# Design review: a nanobody against a PIN-family toxin component

The target is a putative toxin-antitoxin system toxin component of the PIN family, from Candidatus Amesbacteria; the sequence may be one domain of it.

Target sequence: MARVAIDSNVFVSALLFGGKPSACLKLVYEQEIIGITSDPVISETLDVLAKKFKFAIGQLEETRKLIEKNFIKVYPSITLNVSRDPDDNRILETALAGKCEFIITGDTDLLTLKKFKSILILTPSDFLKPLTDTA

Starting binder, a nanobody (VHH): EVQLVESGGGQVETGGSLRLSCQASGSTSDIEGMAWFRQRPGKEREFVATISIEDDFTTYGSSVKGRFTISRDNAKSTVYLQMNSLKPEDTAVYYCYAKLEDSESWGQGTQVTVSS

This is the structural model for those sequences.
Amino acid sequence: MARVAIDSNVFVSALLFGGKPSACLKLVYEQEIIGITSDPVISETLDVLAKKFKFAIGQLEETRKLIEKNFIKVYPSITLNVSRDPDDNRILETALAGKCEFIITGDTDLLTLKKFKSILILTPSDFLKPLTDTA
Amino acid sequence: EVQLVESGGGQVETGGSLRLSCQASGSTSDIEGMAWFRQRPGKEREFVATISIEDDFTTYGSSVKGRFTISRDNAKSTVYLQMNSLKPEDTAVYYCYAKLEDSESWGQGTQVTVSS
Repeated sequence: MARVAIDSNVFVSALLFGGKPSACLKLVYEQEIIGITSDPVISETLDVLAKKFKFAIGQLEETRKLIEKNFIKVYPSITLNVSRDPDDNRILETALAGKCEFIITGDTDLLTLKKFKSILILTPSDFLKPLTDTA
Repeated sequence: EVQLVESGGGQVETGGSLRLSCQASGSTSDIEGMAWFRQRPGKEREFVATISIEDDFTTYGSSVKGRFTISRDNAKSTVYLQMNSLKPEDTAVYYCYAKLEDSESWGQGTQVTVSS
């Protein structure tokens, strides 16, 4: 069963806009893939929802509980400096600690890496494709 | 490089209805989703409703759920907010919002005033 780390921007997009980001989360909720997260990723997700989208405290707590209920939380012991954006390093650290096969993100800086060690970096759309040669 | 223009605001009585429109122009094929926010007098800007471009998935703020409906025109980059059963506390400037992959855009806002 695939182990995936989901970036904060995908959580935010899923909760606000649904679509392919939401379909990725649904796979975790239905236990078709194993979702991996960490406190920094959860905190960034909640910060964006609170500060930019003005989620009420109750909505933030519901979001936190939903993520923690459905995702395995890891506690990275290694600090990376691969990206100049600290938040990008947090998702990389999370994926390493969780032994993930995939990172699902909408962040173009991470996507240009394509791969970090053995971890593939994909958009929600690319992750959900059955095969590259299937229309 | 997306521009958003809201319209449809105005005055309405308590219990009445209004329909807001937001037309997007520019690099509209890059839009992942659109939303409405509002800023009530003396308050911070708050979330009202979202719609995804791909499958029209919608989400609503708790204070408007069941009364407001967000929708869009599939052939055009236009998003609507149907506001029913309006209350004085719905009085606000309503802003259109577009989320792109690595950026965002805000409209200038349209005033909605709900009288007692």

The structures and binding outcomes here all come from computational prediction; none has been measured in an assay. Residues are numbered sequentially along each chain shown.

## Candidate 1: positions 52 and 55

When you put S to I at position 52 and D to H at position 55 into the binder, predicted affinity for the target falls. The parent, here the starting binder, stays. Both positions are in CDR2. In the parent, S52 packs against the target's F17, while D55 has no steady contact. The model finds no confident placement for either new side chain. Isoleucine is bulkier than serine and cannot hydrogen-bond through its side chain, which may suit this spot poorly, but the two mutations are not separated.

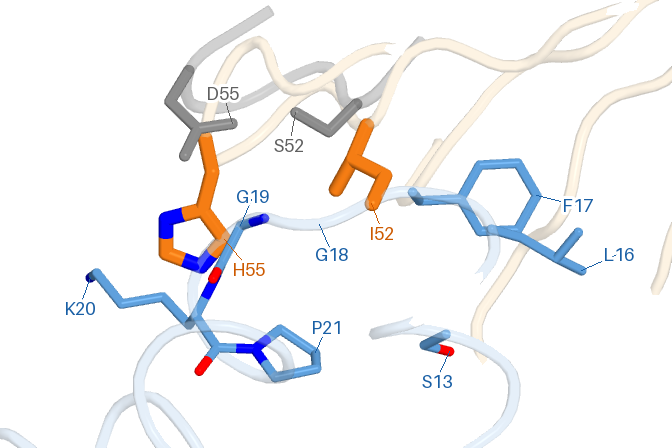
S to I at position 52 and D to H at position 55, laid onto the parent's pose near the target's S13, F17 and P21, with old side chains gray, new ones orange and target residues blue. Here and below, any dashes link polar atoms that lie close in one sampled model; the text goes by what most predictions agree on, which may be fewer bonds.

## Candidate 2: positions 32 and 52

With E to Y at position 32 and S to Y at position 52, binding is predicted to come out weaker than for the parent, which is kept. E32, in CDR1, only grazes the target's S13; S52 again sits against the target's F17. Neither tyrosine settles into a confident pose. A large aromatic ring in place of small S52 may crowd the site, though the pairing leaves open which mutation costs more.

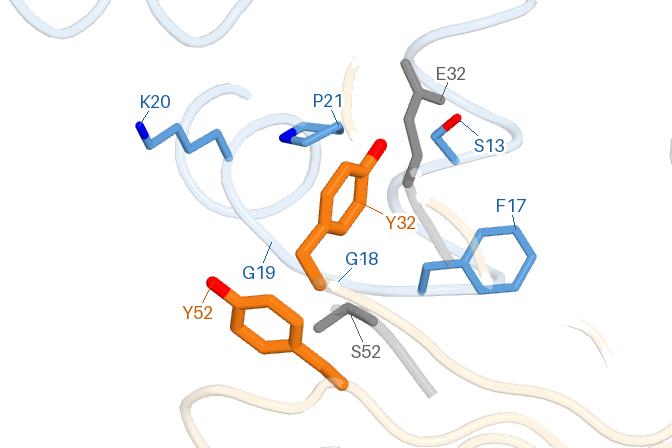
E to Y at position 32 and S to Y at position 52, with the target's S13, F17 and P21.

## Candidate 3: positions 33 and 101

There is reason to expect that G to N at position 33 with E to D at position 101 makes binding to the target weaker, going by the prediction. The parent is unchanged. G33, in CDR1, lightly touches the target's F17, and E101, in CDR3, lightly touches the target's G106. Neither replacement is placed with confidence. Aspartate keeps the negative charge of glutamate but has a shorter reach, while asparagine adds a side chain where there was none. Either change could contribute.

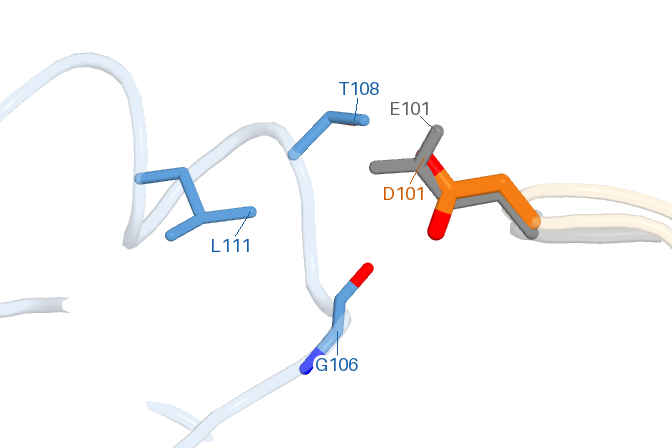
E to D at position 101, laid onto the parent's pose near the target's G106, T108 and L111.

## Candidate 4: positions 54 and 102

When you put E to S at position 54 and D to R at position 102 into the binder, predicted affinity for the target rises. This candidate becomes the parent. In CDR2, E54 brushes the target's G19 and K20; S54 makes similarly light contact with F17, G18 and G19. The larger shift is in CDR3: D102 barely meets the target's T108, whereas R102 packs against L111 and T123. Neighboring E101 also gains a hydrogen bond to the target's S125. Arginine's longer side chain probably helps it reach this surface, but the share owed to S54 is unknown.

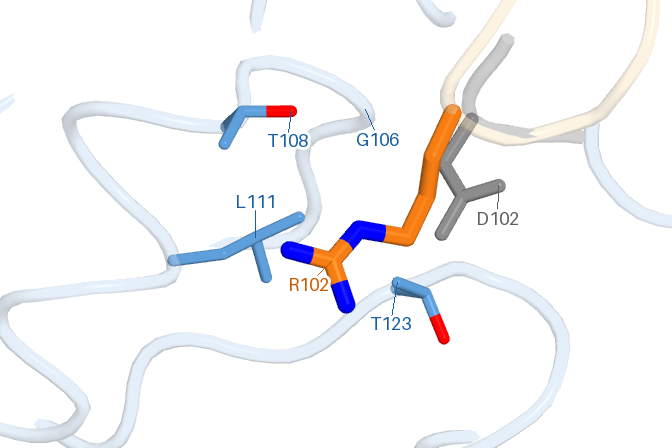
D to R at position 102, with the old binder laid onto the new pose near the target's G106, T108, L111 and T123.

## Candidate 5: positions 32 and 102

With E to T at position 32 and R to L at position 102, binding is predicted to come out weaker than for the parent, which stays in place. E32 packs on the target's P21 in this parent; T32 merely skims F17. L102 trades R102's contacts with L111 and T123 for G106 and T108, and E101 loses its hydrogen bond to T123. T50 gains a hydrogen bond to the backbone of the target's L16, yet the prediction still falls. Leucine is shorter than arginine and uncharged, a plausible handicap at 102, though the loss cannot be assigned to one mutation.

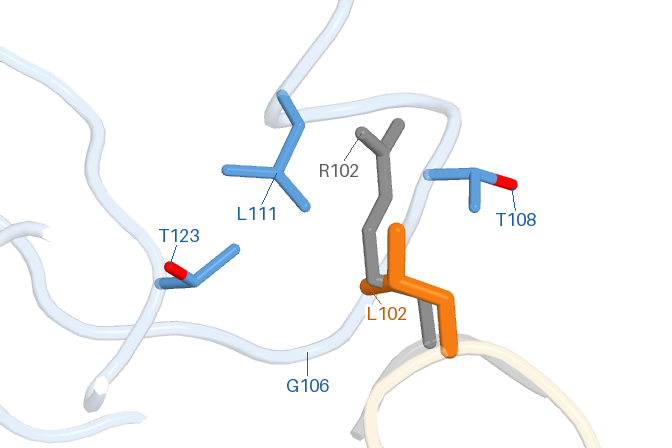
R to L at position 102, with the target's G106, T108, L111 and T123.

## Candidate 6: positions 32 and 57

There is reason to expect that E to Y at position 32 with F to R at position 57 makes binding to the target stronger, according to the prediction. These mutations carry forward into the new parent. Y32 packs on the target's P21, just as E32 did. In CDR2, F57 lightly touches the target's L15, while R57 has no steady contact, and T50 stops packing on the target's F53. The listed contacts therefore don't explain the gain. The aromatic ring of Y32 may suit P21 better than a charged side chain, but R57 arrived at the same time.

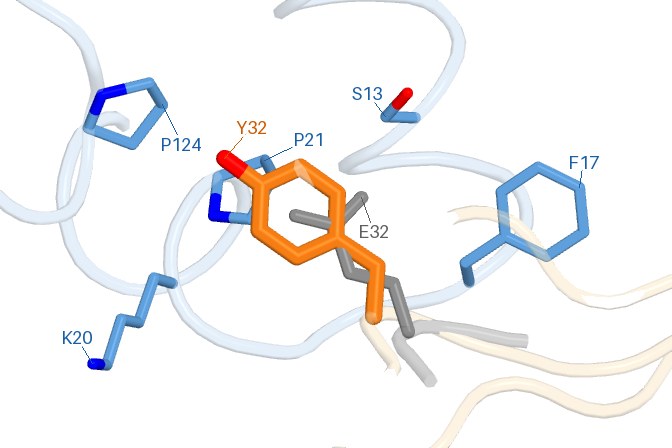
E to Y at position 32, with the target's S13, F17, P21 and P124.

## Candidate 7: positions 52 and 97

When you put S to N at position 52 and Y to R at position 97 into the binder, predicted affinity for the target falls sharply. The parent holds. S52 now makes only light contact with the target's L16, F17 and G18, while Y97, in CDR3, packs on F17. The model has no confident position for either replacement. Exchanging an aromatic ring for a charged chain beside F17 is a likely cost, but N52 may share the blame.

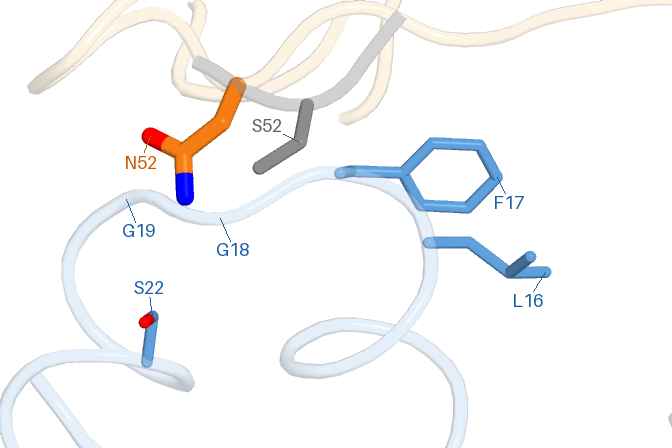
S to N at position 52, with the target's L16, F17, G18 and S22.

## Candidate 8: positions 32 and 102

With Y to E at position 32 and R to D at position 102, binding is predicted to come out weaker than for the parent, so neither mutation is kept. E32 still packs on the target's P21, and T50 regains its packing on F53. D102, however, leaves L111 and T123 for G106 and T108. The shorter, negatively charged aspartate probably cannot replace arginine's contacts, although the change at 32 may also matter.

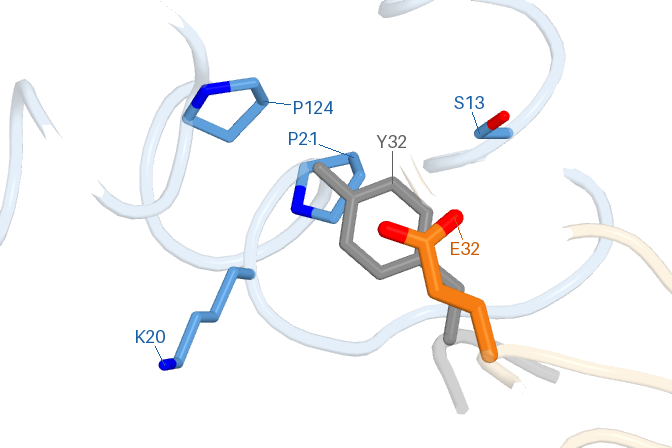
Y to E at position 32, with the target's S13, K20, P21 and P124.

## Candidate 9: positions 50 and 101

There is reason to expect that T to V at position 50 with E to N at position 101 makes binding to the target much weaker, as the model sees it. The parent remains. T50, in CDR2, packs on the target's L16. E101 is busier: it hydrogen-bonds to the side chains of T123 and S125 and to the backbone of S125, and packs on T123, P124 and S125. Neither V50 nor N101 gets a confident pose. Asparagine is shorter than glutamate and lacks its charge, so it may not sustain that network; valine's loss of a hydroxyl could add to the damage.

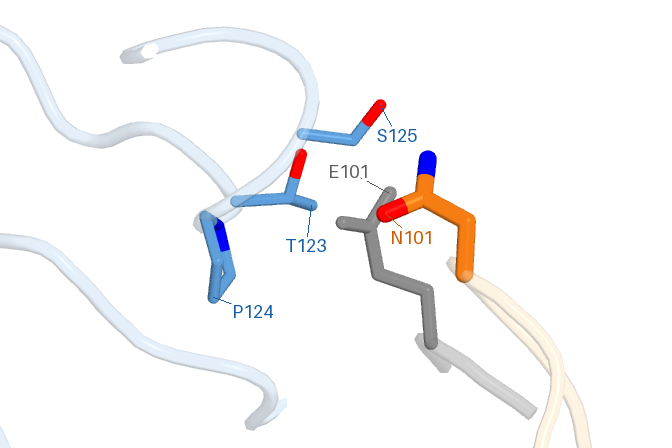
E to N at position 101, with the target's T123, P124 and S125.

## Candidate 10: positions 50 and 102

When you put T to K at position 50 and R to E at position 102 into the binder, predicted affinity for the target falls sharply, and the parent is retained. K50 packs on the target's L16 and F17 and hydrogen-bonds to the backbone of L16. E102 packs on L111 and T123, as R102 did. S52 gains a hydrogen bond to the backbone of L16, but E101 loses its bond to T123. So many surviving contacts leave the size of the drop unexplained; the reversed charge at 102 is one possible factor.

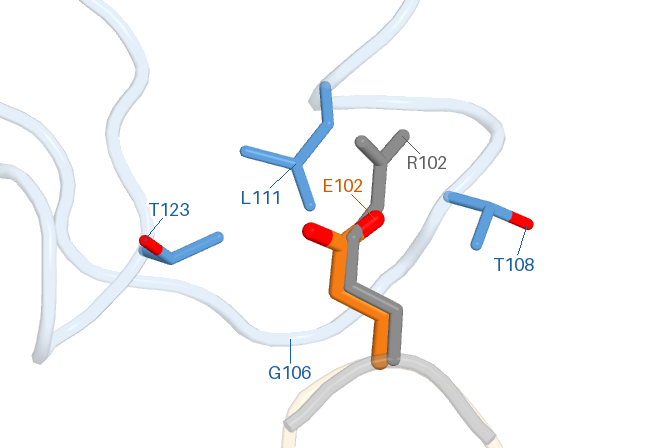
R to E at position 102, with the target's G106, T108, L111 and T123.

## Candidate 11: positions 99 and 103

With K to D at position 99 and S to G at position 103, binding is predicted to come out stronger than for the parent. Both CDR3 mutations are carried forward. K99 packs on the target's F17; D99 keeps that contact and adds a hydrogen bond to S13. S103 has no steady contact, whereas G103 forms a backbone-to-backbone hydrogen bond with the target's G106. Elsewhere, R57 now hydrogen-bonds to the backbone of L16 and Y97 packs on K52, while E101 loses its packing on P124. The new polar contacts plausibly help, but the two mutations' effects are not separated.

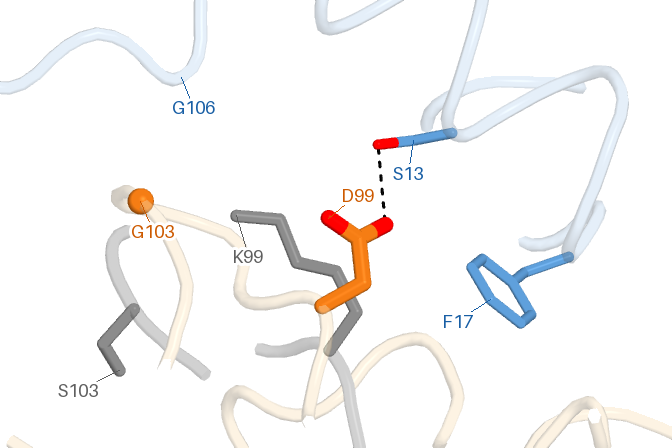
K to D at position 99 and S to G at position 103, with the target's S13, F17 and G106.

## Candidate 12: position 33

There is reason to expect that G to I at position 33 makes binding to the target much weaker, on the model's evidence. The parent stands. This mutation is alone, so the predicted loss belongs to it. G33 only grazes the target's F17, and I33 has no confident pose. Glycine has no side chain, and the likely problem is that a bulky, branched one doesn't fit here.

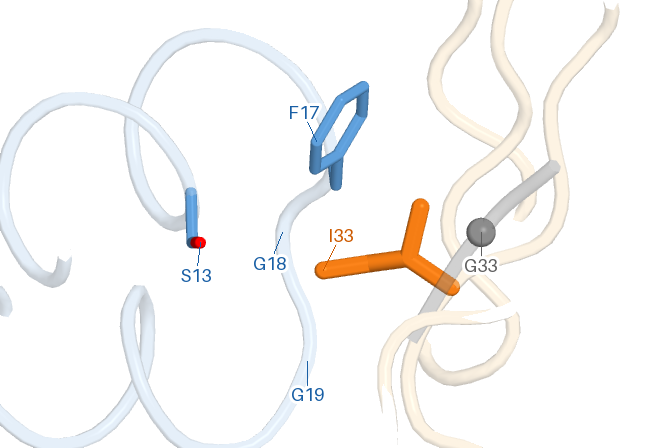
G to I at position 33, with the target's S13, F17, G18 and G19.

## Candidate 13: position 53

When you put I to F at position 53 into the binder, predicted affinity for the target rises, and the mutation enters the parent. It too is tested alone. Neither I53 nor F53 of the binder, in CDR2, has a steady target contact. The recorded change is at Y32, which now also packs on the target's F17. Any benefit from the larger aromatic side chain may thus be indirect, but the contacts don't establish how.

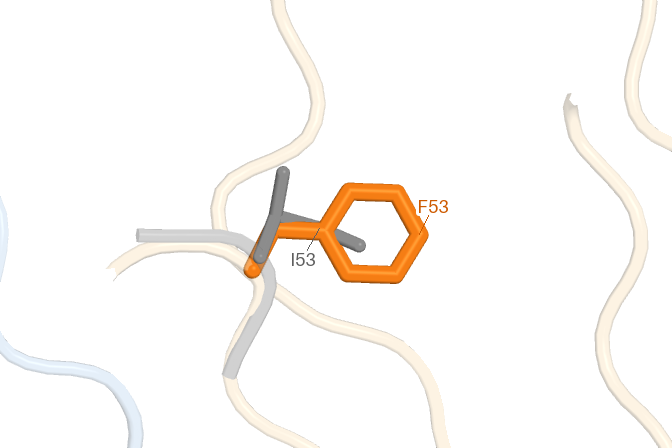
I to F at position 53 of the binder, with no target residue close enough to be drawn.

## Candidate 14: positions 32 and 50

With Y to R at position 32 and T to K at position 50, binding is predicted to come out much weaker than for the parent, which is kept. Y32 packs on the target's S13, F17 and P21; R32 keeps only P21. T50 packs on the target's F17 and F53, while K50 keeps F17 and hydrogen-bonds to the backbone of L16. S52 switches its hydrogen bond from the backbone of F17 to that of L16, R57 loses its bond to the L16 backbone, and Y97 drops K52. Losing the aromatic ring at 32 is a plausible part of the cost, alongside the lysine.

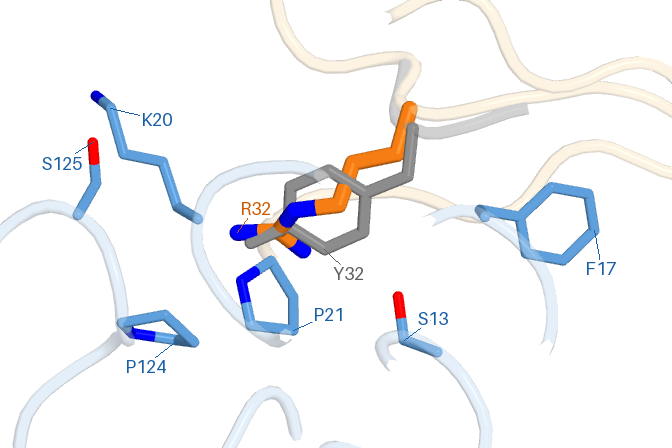
Y to R at position 32, with the target's S13, F17, P21 and P124.

## Candidate 15: positions 32 and 103

There is reason to expect that Y to I at position 32 with G to D at position 103 makes binding to the target much weaker, again by prediction. The parent doesn't change. I32 packs only on the target's P21, giving up S13 and F17. D103 has no steady contact, so G103's backbone hydrogen bond with G106 disappears. T50 also loses F53, and S54 its hydrogen bond to the F17 backbone. E101 gains hydrogen bonds to S125, and Y97 packs on F17, without rescuing the prediction. Isoleucine is greasy but not aromatic, which may be why it falls short of tyrosine.

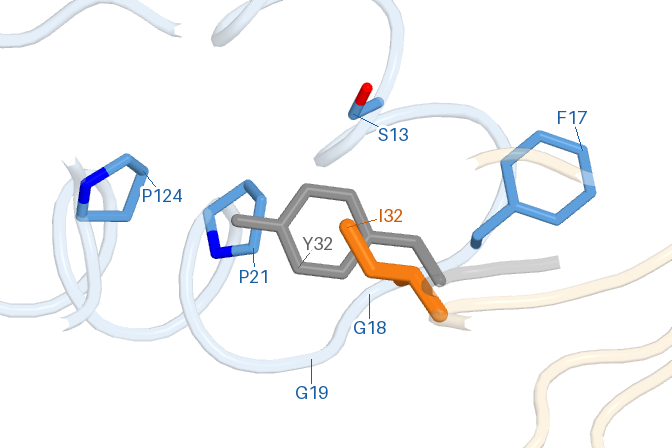
Y to I at position 32, with the target's S13, F17, P21 and P124.

## Candidate 16: positions 99 and 103

When you put D to Y at position 99 and G to N at position 103 into the binder, predicted affinity for the target falls sharply, and the parent is left as it was. Y99 packs on the target's S13 and F17, and hydrogen-bonds to S13 and to the backbone of N9, so position 99 actually gains contacts. N103 loses the backbone hydrogen bond with G106, and R102 no longer packs on T123. The added side chain at 103 may interfere with that backbone contact, but the bulk of Y99 could be equally costly.

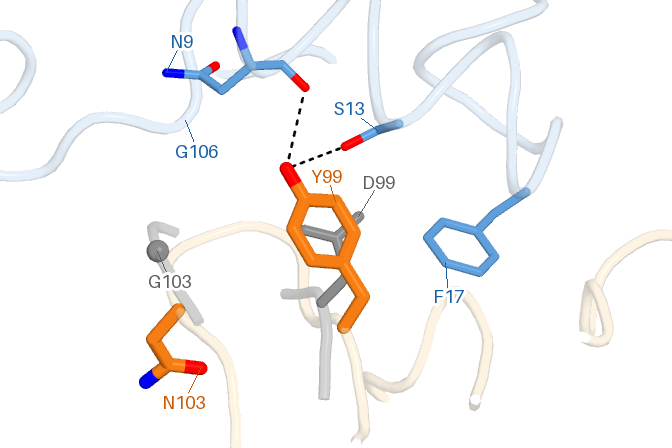
D to Y at position 99 and G to N at position 103, with the target's N9, S13, F17 and G106.

## The best design and what this target wants

The overall best is candidate 13, predicted to bind far more strongly than the starting binder, with a confidently modelled interface.

Final binder sequence: EVQLVESGGGQVETGGSLRLSCQASGSTSDIYGMAWFRQRPGKEREFVATISFSDDRTTYGSSVKGRFTISRDNAKSTVYLQMNSLKPEDTAVYYCYADLERGESWGQGTQVTVSS

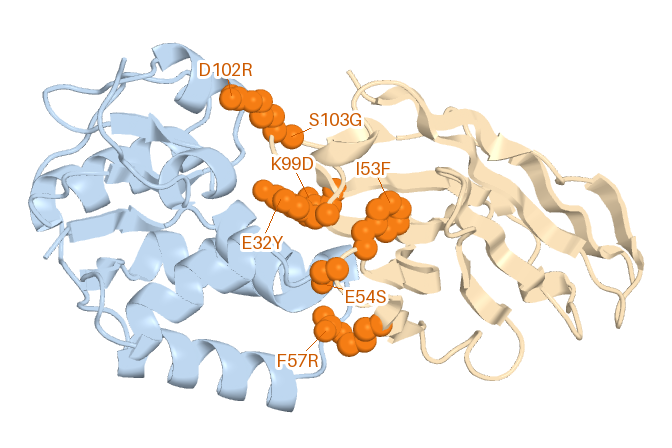
The whole final complex, with the target pale blue, the binder pale orange and the side chains that differ from the start shown as orange spheres.

The predictions favor a binder that surrounds the target's F17 with small polar and aromatic side chains. At position 32, tyrosine packs on S13, F17 and P21; threonine, glutamate, arginine and isoleucine all accompany losses, though always beside another mutation. Keep glycine at 33: isoleucine alone is predicted to be very costly, and asparagine appears in a losing pair. Keep T50, since valine and lysine occur only in much weaker candidates, and keep S52, where isoleucine, tyrosine and asparagine all sit in losing pairs. Phenylalanine at 53 has its own isolated gain, despite no direct contact. S54 and R57 both hydrogen-bond to the target's backbone in the final model, but their separate value is untested.

In CDR3, the predictions favor an aromatic Y97, a small acidic D99 near S13, and a full-length acidic E101 near T123 and S125. Position 102 seems to want a long, positive side chain: R102 packs on L111 and T123 and forms a salt bridge with D126, while leucine, aspartate and glutamate all come with losses. Glycine at 103 keeps the backbone bond to G106, which aspartate and asparagine lose. Two framework phenylalanines, F37 and F47, pack on the target's F53, and E104 pairs with its K52; none of the three was varied, so leaving them alone is the cautious choice.

Above all, avoid bulk at 33, and be wary of it at 52. Don't judge a mutation by contact count alone: candidates 10 and 16 keep or gain contacts and are still predicted to bind much more weakly. Where mutations came in pairs, these lessons remain provisional until each is tried alone.